Side-chain preferences of a minibinder against a Jannaschia DUF1127 protein

A leucine at the end of a helix, preceded closely by acidic side chains, is the most distinctive residue of the site examined here. It belongs to the target, a DUF1127 domain-containing protein from Jannaschia, which is paired with a helical minibinder of 79 residues.

Target sequence: MAYTTYGNSAAGTNTLRDRITTRIQTARADYAKWRVYRRTVNELEALSNRDLADLGLARGMIRSVAIEAAYGN

Starting binder sequence: SLAALREAAARAAGRRLRTTLRMAQEIVATNPTVQGVRDTLAALDRFEQDPALSETLKDIVRVNRRKFRRILPEVKRNN

A model of the two together, with the target as the first chain:
């Protein structure tokens, strides 16, 4: 009900604008997550093997940890 | 300067996190207990609230917290 009021008033122009805005916001959110992923990979790859081990990580785990940081809940 | 103090605090917080996680991993590998895992989880919650810890290290805290939360029921079954 509330979504119909805000996103789908009786004007078709509002519906199309809402779809475009949603796609832009979704793309922005996806890009933000990818930036977290890239930052996390870069920072962890810069650590020594000893520093990684202290954090409970092996170098082979960096990508999976970065995915969890960026896309996990 | 204030920036230099914040950087030193961040490095110190990072060292404390690394030491805590190293010890927690060693305990789980040798003699896991329910209380040891609970103590680790409490420490990780405190690290997540530490303003000196970097965002990347807070993400690492969250990853480790999920790991130790999954270990806890296994340790309970074995005790």
């Amino acid at each position: 009900m509330a979504y119909t009021t805000y996103g789908n008033s009786a004007a078709g122009t509002n519906t199309l604008r809402d779809r475009i805005t949603t796609r832009i916001q979704t793309a922005r959110a996806d890009y933000a997550k990818w930036r977290v992923y890239r930052r996390t990979v870069n920072e962890l790859e810069a650590l020594s093997n000893r520093d990684l081990a202290d954090l409970g990580l092996a170098r082979g785990m960096i990508r999976s940890v970065a995915i969890e940081a960026a896309y996990g809940n | 300067s204030l920036a230099a103090l914040r950087e030193a605090a961040a490095r110190a917080a990072g060292r404390r996190l690394r030491t805590t996680l190293r010890m927690a991993q060693e305990i789980v590998a040798t003699n896991p207990t329910v209380q040891g895992v609970r103590d680790t989880l409490a420490a990780l919650d405190r690290f997540e609230q530490d303003p000196a810890l970097s965002e990347t290290l807070k993400d690492i805290v969250r990853v480790n917290r999920r790991k130790f939360r999954r270990i806890l029921p296994e340790v309970k079954r074995n005790n």

In the starting complex this leucine, target L55, is surrounded by binder L17, R18 and L21 from helix 1 and binder L57 and I60 from helix 3. Helix 1 also meets target D51 and D54, while helix 3 extends to target R39, E43 and E68. Nothing here is measured in a laboratory: every structure and outcome is a computed prediction. Each design makes one change to the template, meaning the best binder so far, and replaces it only by ranking higher.

1. After E55R, the binder is predicted to bind more loosely. Binder E55, in helix 3, only grazes target R39, and the arginine only grazes target V36. The salt bridge from binder D59 to target R39 disappears, perhaps because the added positive charge disturbs that pairing.

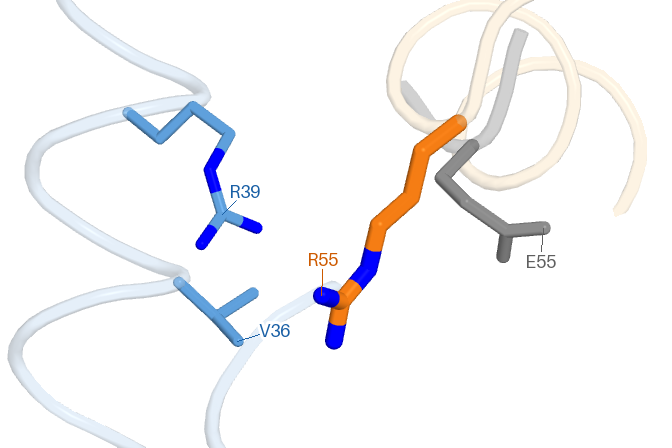
The E55R change beside target V36 and R39, with the old side chain in gray, the new one in orange and target residues in blue. Each close-up shows one of several predicted models, with close polar atoms joined by dashes; a bond that most other predictions lack is treated as absent in the text.

2. Benchmarked against the template, the I71V design ranks about equally for predicted binding. Neither side chain at this helix 3 position keeps contact with the target, which probably explains why losing a methyl group matters little. The template retains I71.

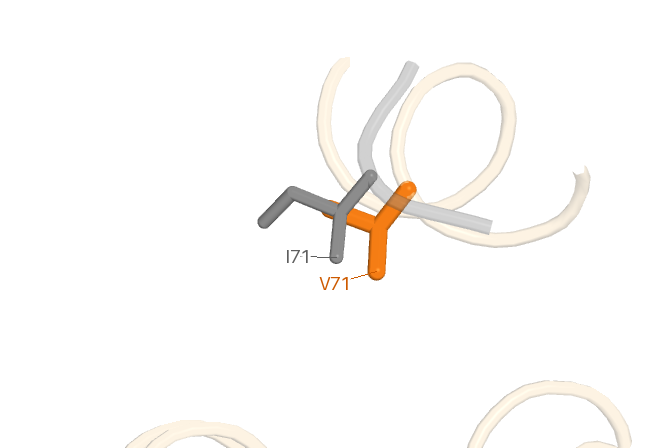
The I71V change, with no target residue near enough to be drawn.

3. The Q25P design is flagged by the prediction as probably looser than the template. Binder Q25, in helix 1, hydrogen bonds to the backbone of target D54, whereas the proline design cannot be placed reliably. Proline cannot donate that bond and may also distort the helix.

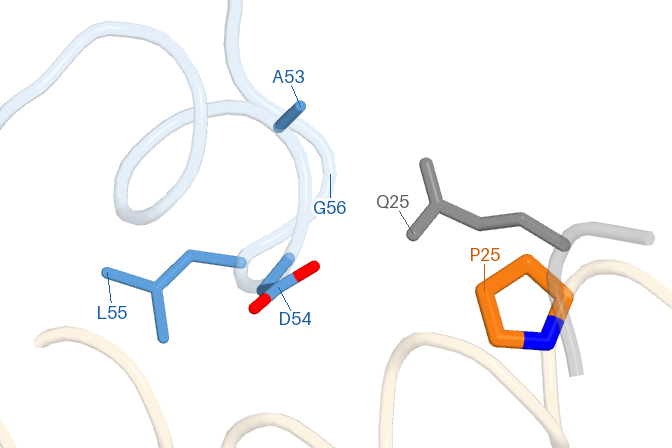
The Q25P change beside target A53, D54, L55 and G56.

4. The expectation is that L21F weakens binding. Both side chains rest against target L55 from helix 1, and binder R66 gains a contact with target N73. The contacts do not explain the decline, although a rigid ring may fit this space less well than leucine.

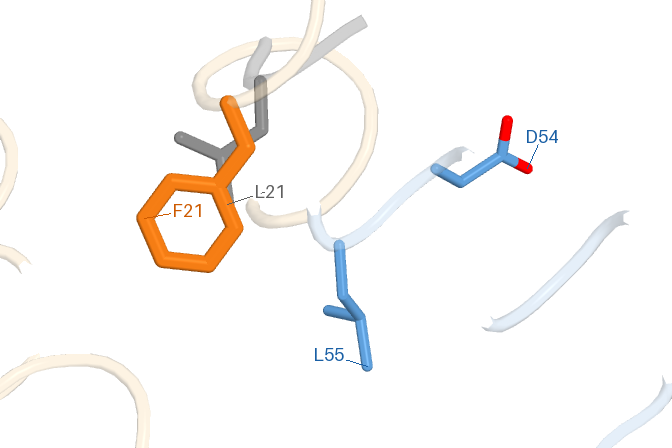
The L21F change beside target D54 and L55.

5. In modelled binding, the R18I design falls far short of the template. Binder R18, in helix 1, lies against target D51, D54 and L55 and forms a salt bridge with D51. With isoleucine, no dependable arrangement emerges. Arginine seems suited here because its long stem can cover the leucine while its charged tip reaches the acid.

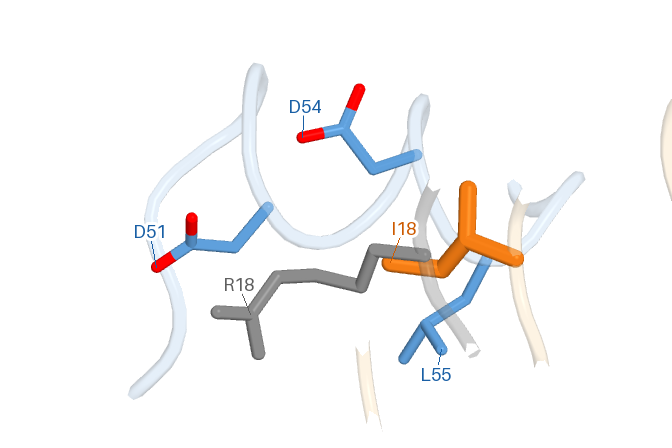
The R18I change beside target D51, D54 and L55.

6. For this binder, Q25I is predicted to hinder binding. The hydrogen bond to the backbone of target D54 gives way to glancing contact with target L55 and G56, and binder R66 stops packing against target E68. Isoleucine, like proline, lacks a side-chain donor, suggesting that this stretch of target backbone prefers a polar partner.

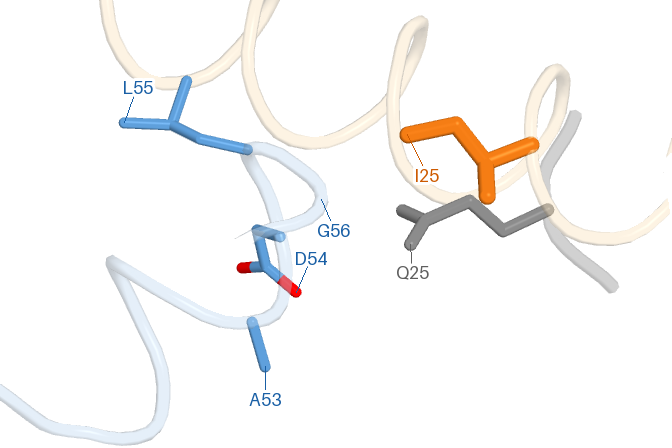
The Q25I change beside target A53, D54, L55 and G56.

7. After I60V, the binder is predicted to bind much more tightly, and this design becomes the template. In helix 3, isoleucine contacts target L44 and L55, whereas valine contacts target L55 and L57. Binder Q25 also gains a hydrogen bond to the backbone of target A53. The smaller side chain may let the binder settle closer to the target loop.

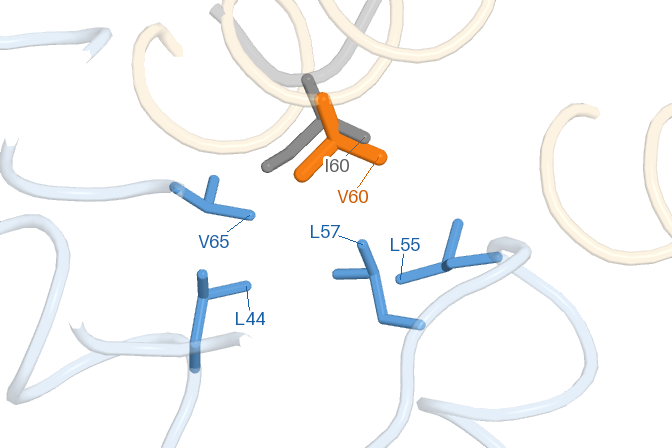
The I60V change among target L44, L55, L57 and V65.

8. Set against the new template, the L21P design ranks far lower for computed binding. The binder shifts, moving position 21 from target L55 to D54, and binder R18 loses its packing against target D51, D54 and L55. New contacts from binder Q25, S54 and V60 to target A53, E43 and L44, respectively, do not compensate. Proline plausibly deforms helix 1 where it meets the target.

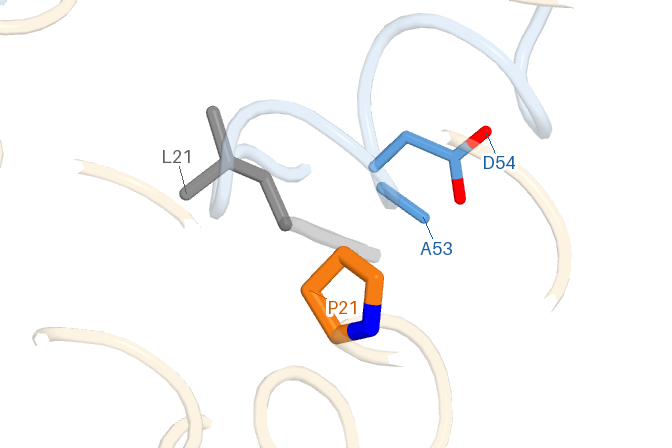
The L21P change beside target A53 and D54, with the old binder superimposed on the new pose.

9. The prediction flags R18Y as probably far looser than the template. The arginine that bridges to target D51 and covers target D54 and L55 is gone, and the binder's placement becomes uncertain. Since both an aliphatic and an aromatic replacement fare badly, the position appears to need charge as well as bulk.

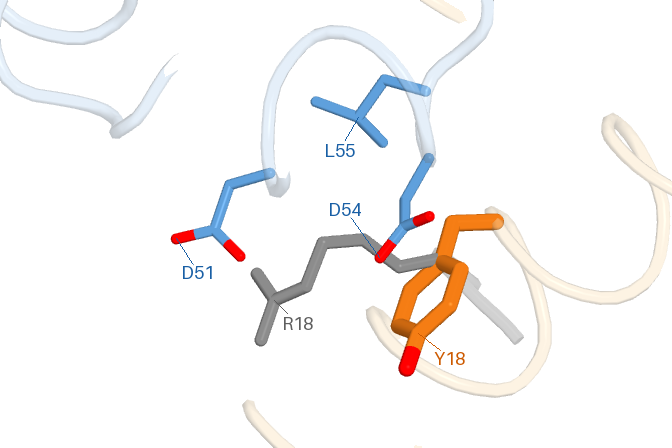
The R18Y change beside target D51, D54 and L55.

10. T56A is expected to weaken binding. Binder T56, early in helix 3, sits against target T40, E43 and L44 and hydrogen bonds to E43. Alanine keeps only the packing with T40 and E43, and a backbone hydrogen bond between binder R22 and target D54 also disappears. These losses, with nothing gained elsewhere, may account for the decline.

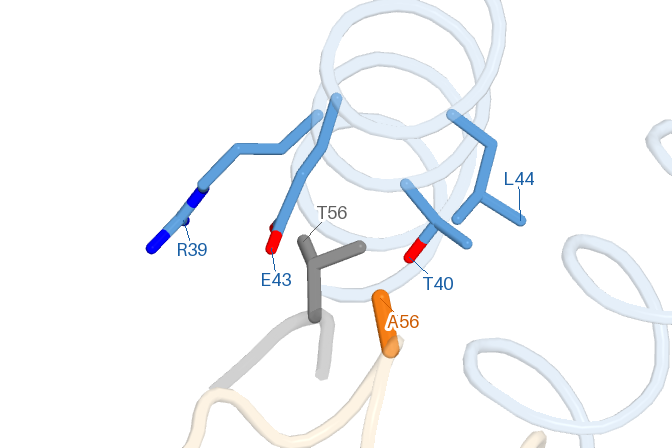
The T56A change beside target R39, T40, E43 and L44.

11. The V63L design outperforms the template in predicted binding and takes its place. From helix 3, valine brushes target V65, while the longer leucine brushes target L57 as well. Binder S54 gains a hydrogen bond to target E43, but the links from binder R22 to the target D54 backbone, binder L57 to target L55, and binder D59 to target R39 are lost. Greater nonpolar reach may help, though such mixed contacts give no clear explanation.

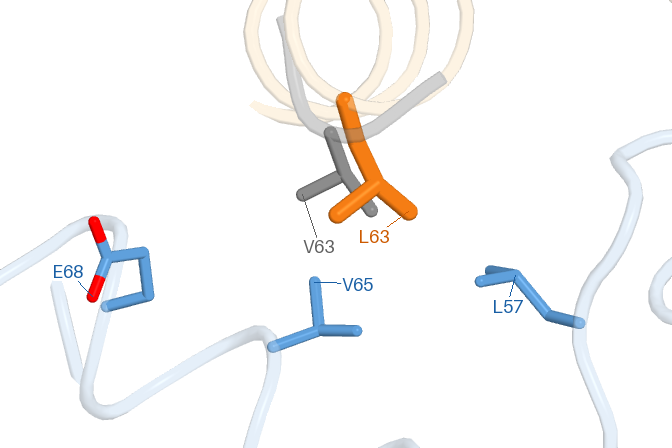
The V63L change beside target L57, V65 and E68.

12. For this binder, D59F is computed to help binding, and it joins I60V and V63L in the template. The helix 3 aspartate, now without its salt bridge, contacts only target A69, whereas phenylalanine spreads across target V65, E68 and A69. Binder L63 also closes on target V65, and binder R66 gains a salt bridge with target E68. A ring probably suits this surface better than an acid lying near another acid.

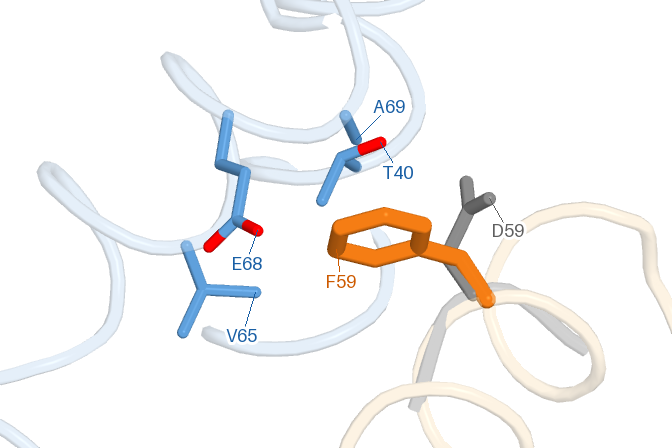
The D59F change beside target T40, V65, E68 and A69.

13. After L17V, the binder is expected to bind much as before, so L17 stays. The shorter helix 1 side chain scarcely reaches target L55, against which the leucine packs. Binder L57 gains contact with that same residue, which may offset the loss.

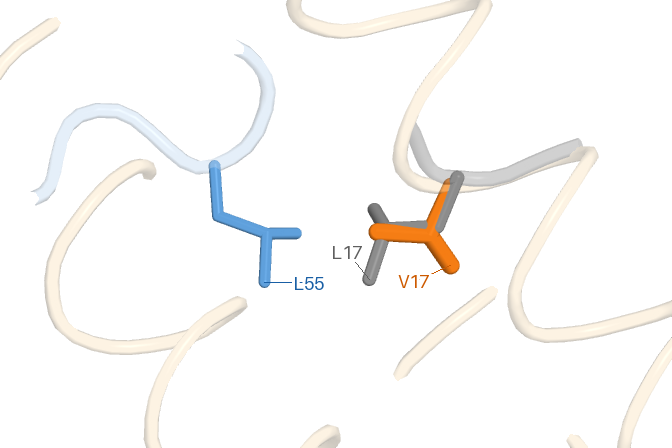
The L17V change beside target L55.

14. Compared with the template, the T56G design ranks about level for predicted binding and is not carried forward. Glycine gives up threonine's packing and its hydrogen bond to target E43, merely skimming target T40 and A69. Binder E7 gains a salt bridge with target R39, and binder R18 and E55 gain contacts with target L47 and V36, respectively. Meanwhile, binder R18, Q25 and L63 lose their respective contacts with target D54, A53 and V65. This redistribution may supply compensation that alanine lacks.

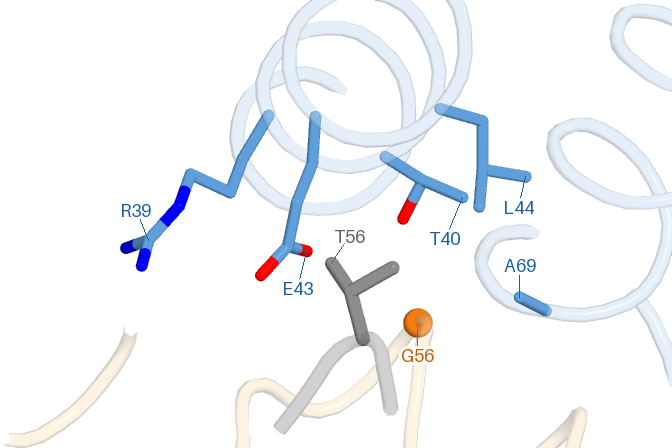
The T56G change among target R39, T40, E43, L44 and A69.

15. L21K is flagged as probably much looser than the template in the modelled complex. Leucine rests on target L55, but lysine makes no lasting contact and the binder adopts a different pose. The likely cause is the cost of burying a charge against a nonpolar side chain.

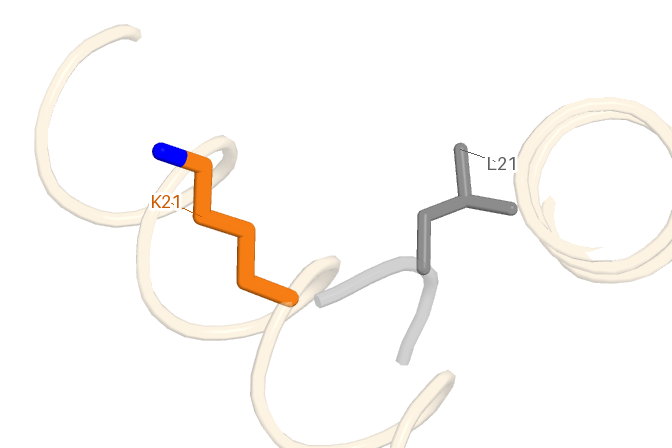
The L21K change, with the old binder superimposed on the new pose and no target residue near enough to be drawn.

16. The expectation is that L57M leaves binding essentially unchanged. Binder L57, in helix 3, lightly touches target E43 and L55, and methionine packs more fully against target L55. The closer contact brings no evident advantage, and the template keeps leucine.

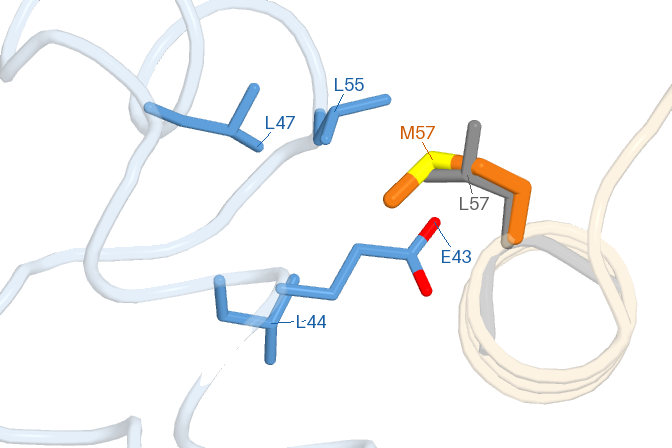
The L57M change beside target E43, L44, L47 and L55.

17. The L17K design underperforms the template in computed binding. Lysine abandons the contact with target L55 and finds no stable alternative. Binder L21 also leaves target L55, binder R18 stops packing against target D54, and binder Q25 loses its bond to target A53. Given that valine is tolerated, nonpolar character seems more important here than exact size.

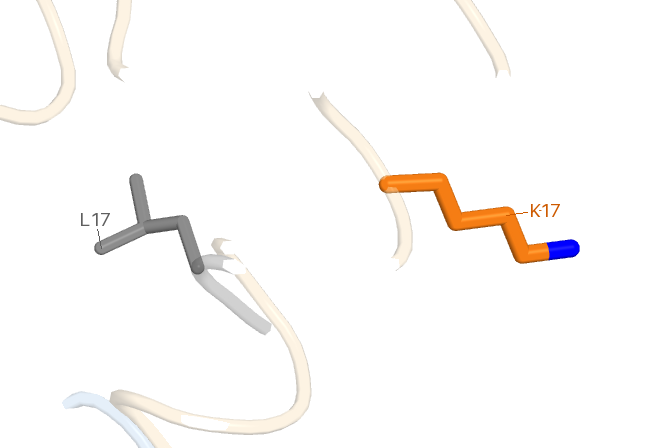
The L17K change, shown with the old binder laid over the new pose and no target residue within drawing range.

18. For this binder, T56K is predicted to hinder binding severely. Threonine fits against target T40, E43 and L44, whereas the lysine design yields no trustworthy complex, despite the nearby acid. Since the small replacements cost less or nothing, crowding is a plausible cause, as is repulsion from target R39.

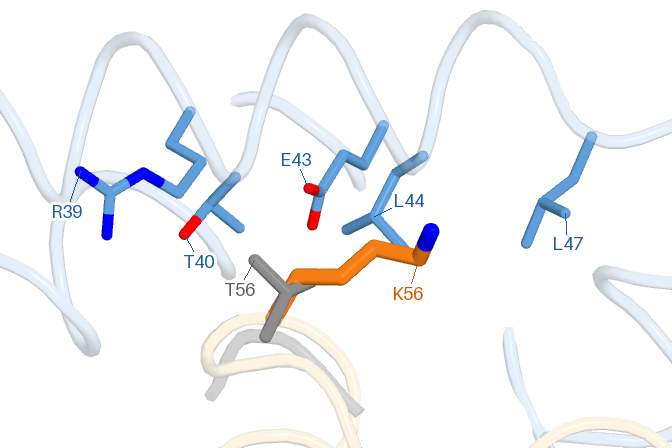
The T56K change among target R39, T40, E43, L44 and L47.

The best binder overall is design 12, which carries I60V, V63L and D59F. It ranks far above the starting binder for predicted binding, and its interface is modelled with confidence.

Final binder sequence: SLAALREAAARAAGRRLRTTLRMAQEIVATNPTVQGVRDTLAALDRFEQDPALSETLKFVVRLNRRKFRRILPEVKRNN

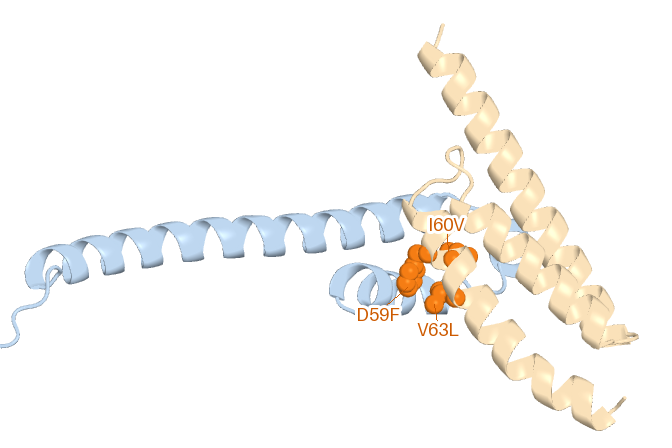
The whole final complex, with the target in pale blue, the binder in pale orange and the side chains that differ from the start as orange spheres.

The predictions favor a binder that encloses target L55 in nonpolar side chains while satisfying the polar groups around it. On binder helix 1, this means leucine at 21, leucine or valine at 17, arginine at 18 to pair with target D51, and glutamine at 25 to bond with the backbone of target A53 and D54. Binder R22, S54, N64 and R66 add polar contacts with target D54, E43, the L55 backbone and E68, respectively, although no design tests them directly.

On binder helix 3, the favored nonpolar side chains vary in size with their position: a compact valine at 60 against target L55 and L57, a leucine at 63 beside target V65, and a phenylalanine at 59 over target V65, E68 and A69. Binder position 56 accepts threonine or glycine, while methionine at 57 and valine at 71 make little difference. The predictions argue most strongly against replacing binder R18 with isoleucine or tyrosine, placing proline or lysine at 21, or placing lysine at 56. They also disfavor lysine at 17, phenylalanine at 21, proline or isoleucine at 25, arginine at 55 and alanine at 56.